User: The target is a GAF and ANTAR domain-containing protein.

Target sequence: MDERLLLRTFVELADNLVADFDLIDFLRLLTDRCVGMLGVTAAGVLLADPQGDLRVMAASDERVRLLELFQLQNDEGPCLECFRTGVPVTVPDLAMHTDRWPRFAAEARHSGYTAVQAFPMRLRDEVVGALNLFRTDVGDFDGVDTQIAQALADVATISLLQQRSADRSDVLNEQLQAALTSRVLIEQAKGKLAERHGLDMEQAFTALRSYARSHNRRLADLAQAFVDGTESLTDLGTDPQTTSVRPSRHPHPA

Starting binder: GLSVEFEEFEDENGEDRARMILKLREGDEVKYEFSKEFDPFNGEEFREALKEMAKALEEVQKRR

Predicted complex (target, then binder):
Amino acid sequence: MDERLLLRTFVELADNLVADFDLIDFLRLLTDRCVGMLGVTAAGVLLADPQGDLRVMAASDERVRLLELFQLQNDEGPCLECFRTGVPVTVPDLAMHTDRWPRFAAEARHSGYTAVQAFPMRLRDEVVGALNLFRTDVGDFDGVDTQIAQALADVATISLLQQRSADRSDVLNEQLQAALTSRVLIEQAKGKLAERHGLDMEQAFTALRSYARSHNRRLADLAQAFVDGTESLTDLGTDPQTTSVRPSRHPHPA
Amino acid sequence: GLSVEFEEFEDENGEDRARMILKLREGDEVKYEFSKEFDPFNGEEFREALKEMAKALEEVQKRR
């Protein structure tokens, strides 16, 4: 554990809470710092949306992002178990758990990850997500690093709940959480699309939005389907023939 | 060794409270201890608690 980086991390976390809070930047900072000081290869964050469904909200690298998506798509893995039980899950060797998580363990090994530790993002009885740490080598997790990782998960949880509790009404909390979830889904879809097609992030957003309009889809719903793998966007940018089925001019609800 | 802990509890009025705890141990002896209680749903209190924790970590570095 790097004590100087831990100090810097707490300062940076505090600074992120002062102005306009940006959830994506906050979680990217969190995952990057976990890798930088806890002796892990990669880190990821899953958060529950307002419907209670887990989403991949941050990942320190693309292999972990895809592994987390695989876990969610197949409804099995240590990070899901951590979220559902509210209890940390420590797995020094995934190969020893192939009867428990046969698909996840195989996919993790294919991706080069052999050990995982998941920490619940919980305050009192509410579990809002999981902070997940991944290594490429088999072995136990250090006890001090485990304590630091749980403390970082707790700090992140309080930060998230403060954004939600700034709206005292349940309706406002639900609307804010839905909007935040939609933005993050769109960013995930943009990143996946950019990687698949060699686009920059602005090009990926334009392509995604154009596809959504051509197919009369809400951008957030399309982003979710693309991230979940239920939609491949195979005709993305090939031609605008779908414009002939454009919705007639919808009156803009105002 | 260095430990960082987070606690949650209710105060005497039933209000939600949290505490960040930092301890530096040498063997069985606690060489330095910091703790800060705050309202986890008050953003200003939480931000100040994080800054105080950062200062306490600076103090730990001096004692190492």
């Amino acid at each position: 554990m790097d004590e100087r980086l831990l100090l810097r991390t707490f300062v940076e976390l505090a600074d992120n809470l002062v102005a306009d809070f940006d959830l994506i930047d906050f979680l990217r900072l969190l995952t990057d710092r976990c890798v930088g000081m806890l002796g892990v290869t990669a880190a990821g964050v899953l958060l529950a949306d307002p419907q209670g469904d887990l989403r991949v909200m941050a990942a320190s690298d693309e292999r972990v992002r895809l592994l987390e998506l695989f876990q969610l798509q197949n409804d099995e893995g240590p990070c899901l178990e951590c979220f559902r039980t509210g209890v940390p899950v420590t797995v020094p060797d995934l190969a020893m758990h192939t009867d428990r998580w046969p698909r996840f363990a195989a996919e993790a090994r294919h991706s080069g990850y052999t050990a995982v530790q998941a920490f619940p993002m919980r305050l009192r009885d509410e579990v809002v997500g999981a902070l997940n740490l991944f290594r490429t080598d088999v072995g136990d997790f250090d006890g001090v690093d485990t304590q630091i990782a749980q403390a970082l998960a707790d700090v992140a949880t309080i930060s998230l709940l403060q954004q939600r509790s700034a709206d005292r009404s349940d309706v406002l909390n639900e609307q804010l959480q839905a909007a935040l979830t939609s933005r993050v889904l769109i960013e995930q879809a943009k990143g996946k699309l950019a990687e698949r097609h060699g686009l920059d992030m602005e090009q990926a957003f334009t392509a995604l939005r154009s596809y959504a309009r051509s197919h009369n889809r809400r951008l957030a719903d399309l982003a979710q389907a693309f991230v979940d793998g239920t939609e491949s966007l195979t005709d993305l940018g090939t031609d605008p023939q779908t414009t002939s089925v454009r919705p007639s001019r919808h009156p803009h609800p105002a | 060794g260095l430990s960082v802990e987070f606690e949650e509890f209710e105060d005497e009025n039933g209000e939600d409270r949290a505490r960040m705890i930092l301890k530096l141990r040498e063997g069985d002896e606690v060489k330095y201890e910091f703790s800060k209680e705050f309202d986890p749903f008050n953003g200003e209190e939480f931000r100040e608690a994080l800054k105080e924790m950062a200062k306490a970590l600076e103090e730990v570095q001096k004692r190492r």

All structures and changes in binding discussed here are computed predictions, not laboratory measurements.

What does F46→H do to the binder?

Reply: F46, on the binder's helix, rests against target L17, V155, I158, S159 and Q162. With histidine, the modelled interface is essentially unchanged. H46 keeps all of these neighbours except Q162, so its ring probably fills much the same space. The starting binder remains the working design.

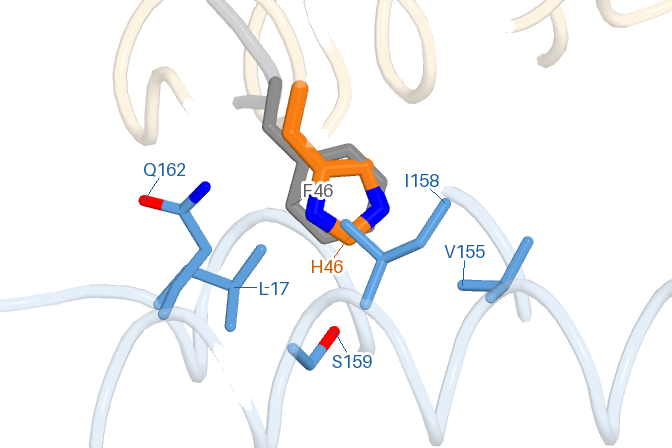
F46→H near target L17, V155, I158, S159 and Q162, with the old side chain gray, the new one orange and target residues blue. Here and below, any dashes link polar atoms that lie close in one sampled model; only those that persist from model to model count as bonds in the text.

User: What about E10→K?

Reply: E10, on the binder's first strand, forms a salt bridge with target R124. Reversing the charge makes little difference to the modelled interface, and E10 stays. K10 puts a positive charge near R124, so the tolerance suggests that this bridge contributes little.

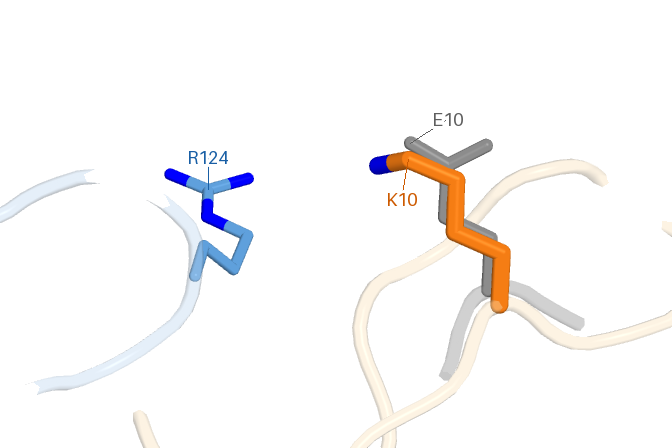
E10→K beside target R124.

User: And E10→K + N42→D?

Reply: Besides E10 and its bridge, this changes the binder's loop residue N42, which has a backbone hydrogen bond with target Q162. The modelled interface holds steady, and the pair is not adopted. K10 again sits near R124, while D42 only grazes Q162. Neither polar link appears essential.

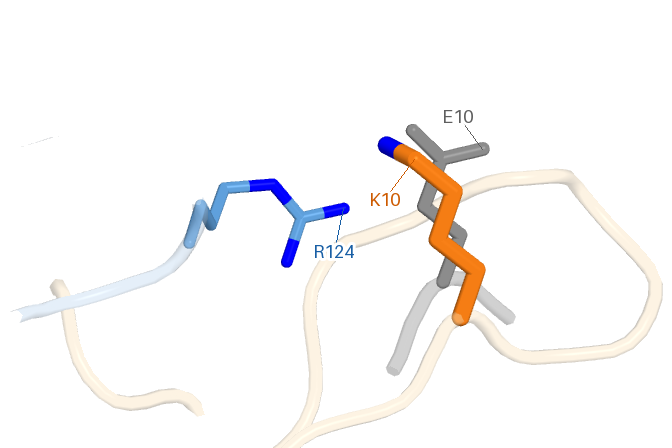
E10→K, from the paired mutations, beside target R124.

User: How does K51→R fare?

Reply: K51, on the binder's helix, just brushes target A14 and D15. No real change in the modelled interface follows, so lysine stays. Arginine does form a salt bridge with D15, but competition from water may leave it little net value.

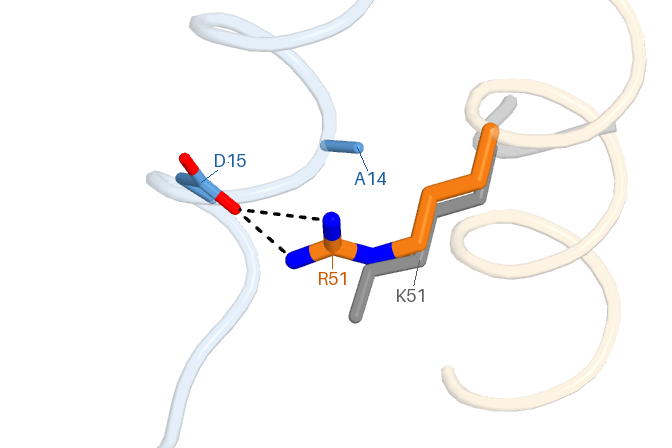
K51→R near target A14 and D15.

User: What happens with E8→F?

Reply: E8, on the binder's first strand, lies against target L123 and R124 and hydrogen-bonds to the R124 backbone. The modelled interface improves greatly, and this becomes the working design. F8 gives up R124 and contacts target L123, D154 and I158, while binder F6 gains target A151 and V155. The ring probably covers nonpolar surface on L123 and I158, and removing a negative charge near D154 may also help.

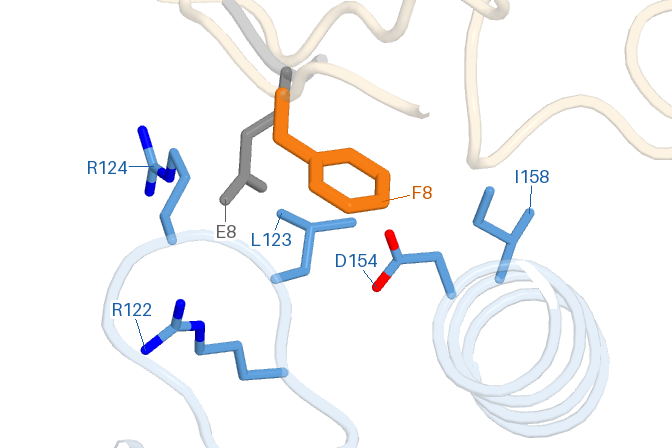
E8→F among target R122, L123, R124, D154 and I158.

User: What does F8→P do at that position?

Reply: It replaces the ring touching target L123, D154 and I158, and the modelled interface deteriorates sharply. P8 reaches only L123 and R124. Proline is probably too short to span the patch, and its lack of a backbone NH may disturb the strand. F8 is retained.

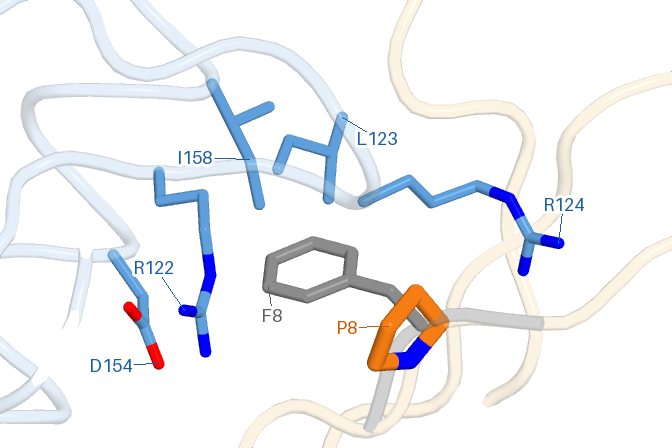
F8→P among target R122, L123, R124, D154 and I158.

User: How about D39→N + Q61→R?

Reply: Binder D39, in a loop, skims target Q162, and Q61, on the helix, lightly meets target E3, R4 and L7. The modelled interface stays about level, so neither mutation is kept. N39 has no lasting target contact, and R61 lies against R4, where repulsion between like charges may offset the closer packing.

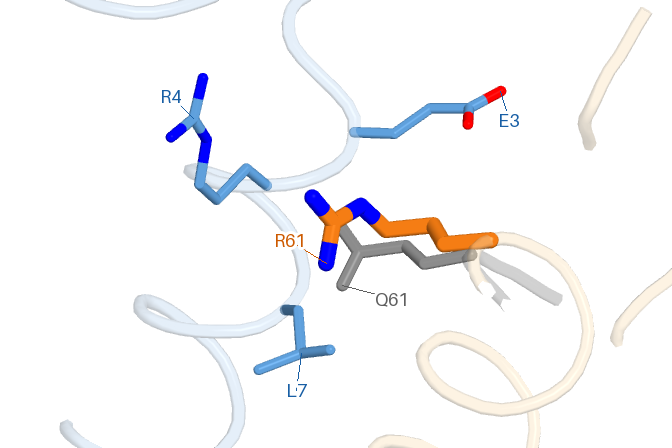
Q61→R near target E3, R4 and L7.

User: And F8→W?

Reply: Binder F8 sits against target L123, D154 and I158. Tryptophan causes a large deterioration in the modelled interface and is dropped. W8 still touches L123 and I158 but loses D154, and binder P40 loses L123, although binder G43 gains a backbone hydrogen bond with target Q162. The larger ring may crowd the site, suggesting that shape matters as well as hydrophobicity.

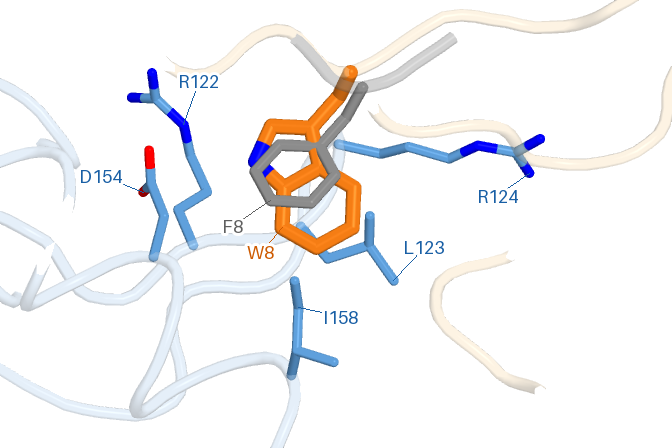
F8→W among target R122, L123, R124, D154 and I158.

User: What comes of F6→R?

Reply: F6, on the binder's first strand, covers A151, D154, V155 and I158 on a target helix. The modelled interface deteriorates badly, so F6 stays. R6 touches target Q150 and forms a salt bridge with D154, but leaves A151, V155 and I158. The charge pair apparently cannot replace that nonpolar packing.

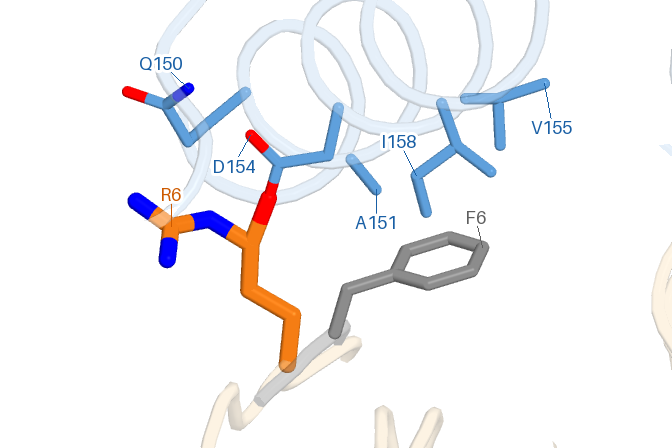
F6→R near target Q150, A151, D154, V155 and I158.

User: What is the effect of F41→V?

Reply: In the working design, loop residue F41 leans on target L161. Valine leaves the modelled interface much as it is and is not carried forward. V41 keeps L161 and adds target S165, so a large ring seems unnecessary here.

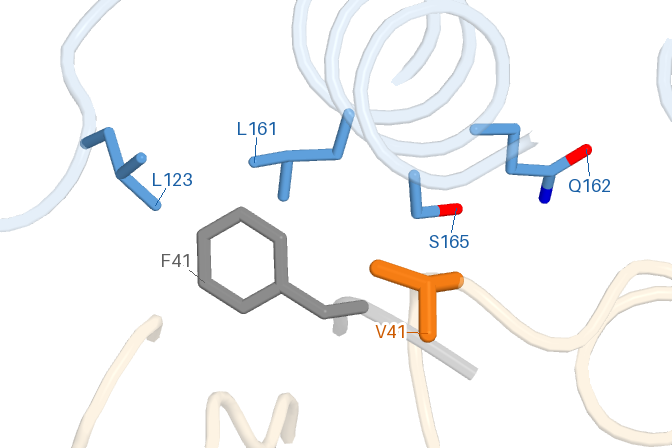
F41→V near target L123, L161, Q162 and S165.

User: What about L50→H + E58→L?

Reply: Both are on the binder's helix, where L50 contacts target F10 and A14, and E58 contacts target L7. Together they make the modelled interface deteriorate steeply, and both are discarded. H50 keeps those neighbours and adds target V155, while L58 has no stable contact. Binder F46 and L57 also lose target L17 and L6, respectively. Burying a polar histidine could be costly, as could losing the glutamate, but this design cannot separate the effects.

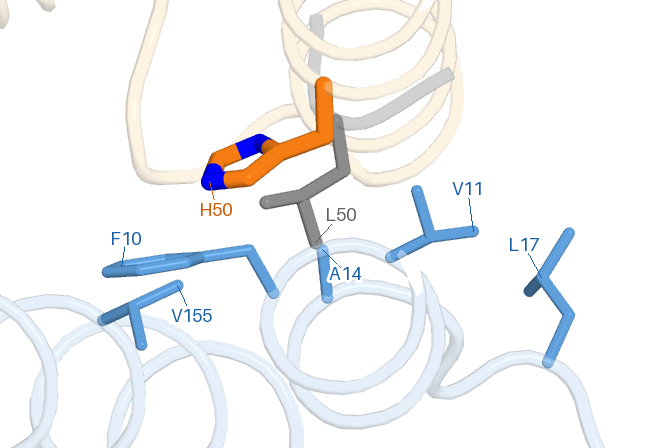
L50→H among target F10, V11, A14, L17 and V155.

User: How does L24→Y turn out?

Reply: L24, on the binder's second strand, has no consistent contact with the target. The modelled interface is about the same with tyrosine. Y24 does not engage the target either, which probably explains the indifference, and leucine stays.

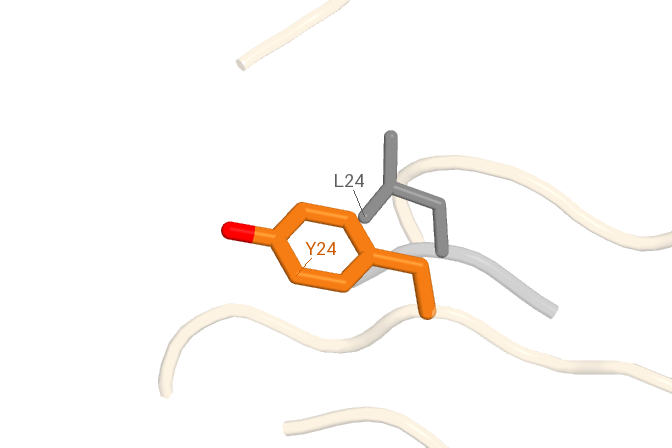
L24→Y, with no target residue close enough to show.

User: And F6→E?

Reply: This removes the binder's ring from target A151, D154, V155 and I158. A severe deterioration of the modelled interface follows, and F6 is kept. E6 touches A151 and hydrogen-bonds to the V155 backbone, but loses I158 and brings its negative charge against D154. Since arginine also fares poorly, losing the nonpolar ring is the likely common cause.

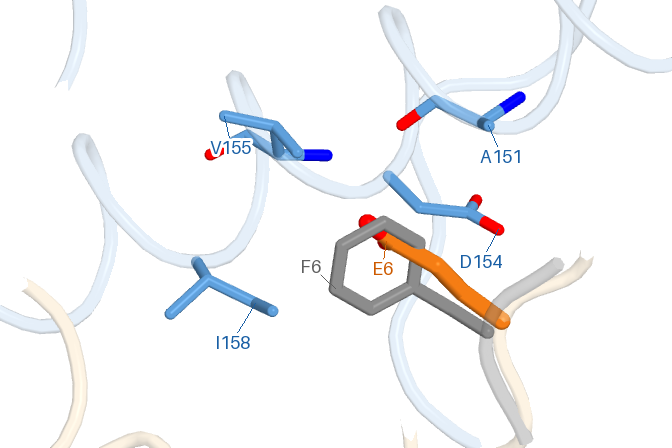
F6→E near target A151, D154, V155 and I158.

User: What does E58→M do?

Reply: Binder E58 rests on target L7 from the helix. With methionine, the modelled interface deteriorates greatly, so glutamate stays. M58 still touches L7, and the contacts do not explain the result. It does suggest that losing E58 could have contributed to the outcome of L50→H + E58→L.

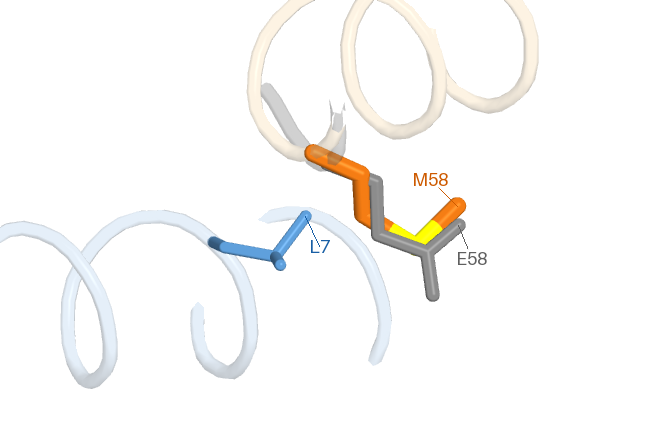
E58→M beside target L7.

User: How about P40→K?

Reply: P40, in a binder loop, nestles against target L123 and I158, and its backbone hydrogen-bonds to target Q162. Here the modelled interface deteriorates heavily, and the mutation is set aside. K40 retains only L123. Proline's rigid, nonpolar ring probably both fills this spot and holds the loop in position for the hydrogen bond.

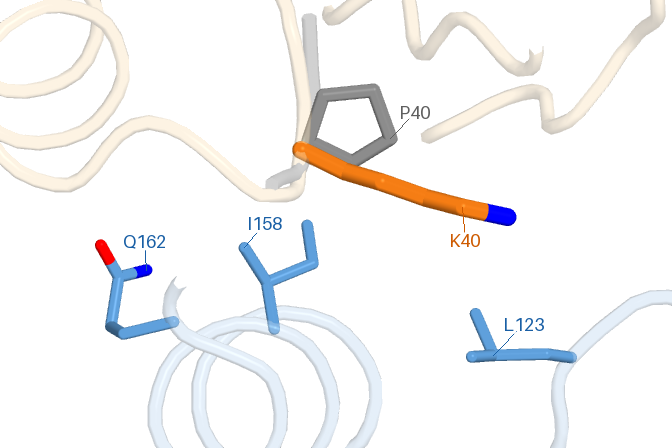
P40→K near target L123, I158 and Q162.

User: What happens with L57→H?

Reply: L57, on the binder's helix, contacts target L6, L7 and F10. The modelled interface improves, and H57 joins F8 in the working design. Histidine keeps L7 and trades L6 and F10 for contact and a hydrogen bond with target E3, while binder L22 now reaches L7. A ring that can also hydrogen-bond may suit this boundary between nonpolar and charged surface. Contacts shift at binder F46, R47 and L50 too, so the cause may not be purely local.

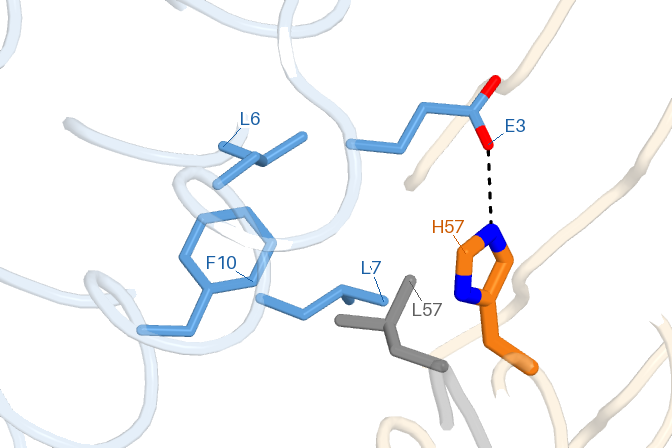
L57→H near target E3, L6, L7 and F10.

User: And R25→Y?

Reply: R25, on the binder's second strand, makes no regular contact with the target. The modelled interface is largely unaffected, and arginine stays. Y25 finds no target partner either, so the position probably lies outside the binding surface.

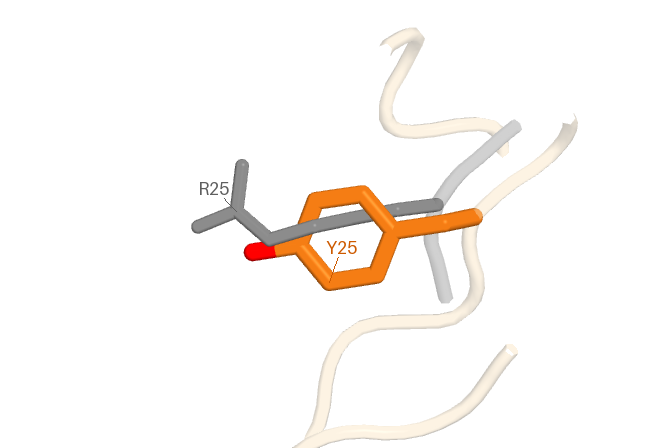
R25→Y, with no target residue near enough to draw.

User: What comes of K31→L + N42→D?

Reply: K31, on the binder's third strand, has no persistent target contact, and loop residue N42 only grazes target Q162 in the working design. With this pair the modelled interface improves, and both are carried forward. L31 still has no target partner and D42 still just brushes Q162, so the contacts offer no explanation. An effect on the binder's own fold is possible. N42→D made little difference alongside E10→K, but that was in a different background, so neither mutation can take the credit alone.

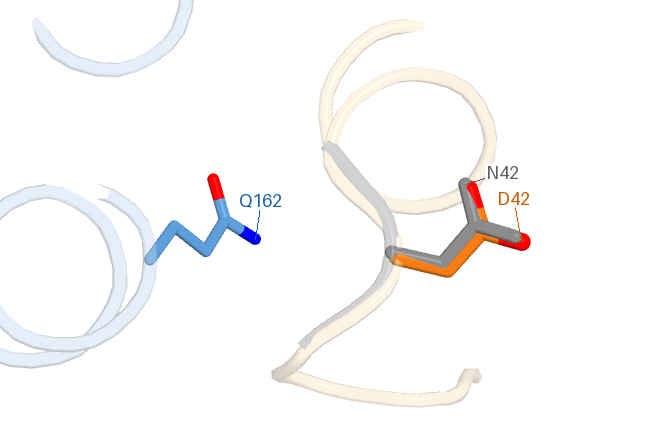
N42→D beside target Q162.

User: Which design is best overall, and what does this target want from a binder?

Reply: The best carries E8→F + K31→L + N42→D + L57→H. Its modelled interface is greatly improved over the start and is predicted with confidence.

Its sequence: GLSVEFEFFEDENGEDRARMILKLREGDEVLYEFSKEFDPFDGEEFREALKEMAKAHEEVQKRR

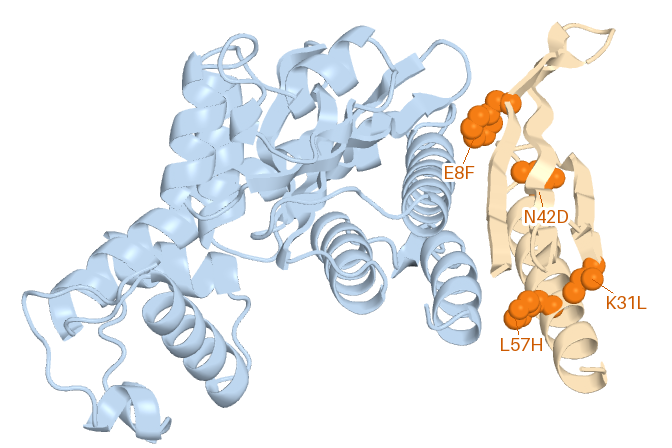
The whole final complex, with the target pale blue, the binder pale orange and side chains that differ from the start as orange spheres.

The predictions favor well-fitted nonpolar side chains over target L123, A151, V155 and I158. Phenylalanine is preferred at binder positions 6 and 8, and proline at 40, whose backbone also bonds to target Q162. Binder F38 and F46 extend this cover, with histidine tolerated at 46.

Along the target's N-terminal helix, binder V4, L50 and M53 supply nonpolar contact with F10. Nearer that helix's charged start, the predictions favor polar partners: binder H57 and Q61 hydrogen-bond to target E3, and in the final model E58 forms a salt bridge with target R4, which may bear on its sensitivity to replacement.

They disfavor either charge at binder position 6, glutamate, proline or tryptophan at 8, lysine at 40, methionine at 58, and H50 combined with L58. Salt bridges to target R124 or D15 from positions 10 and 51 appear to matter little, while trading a fitted ring for a charge pair at position 6 is predicted to be costly.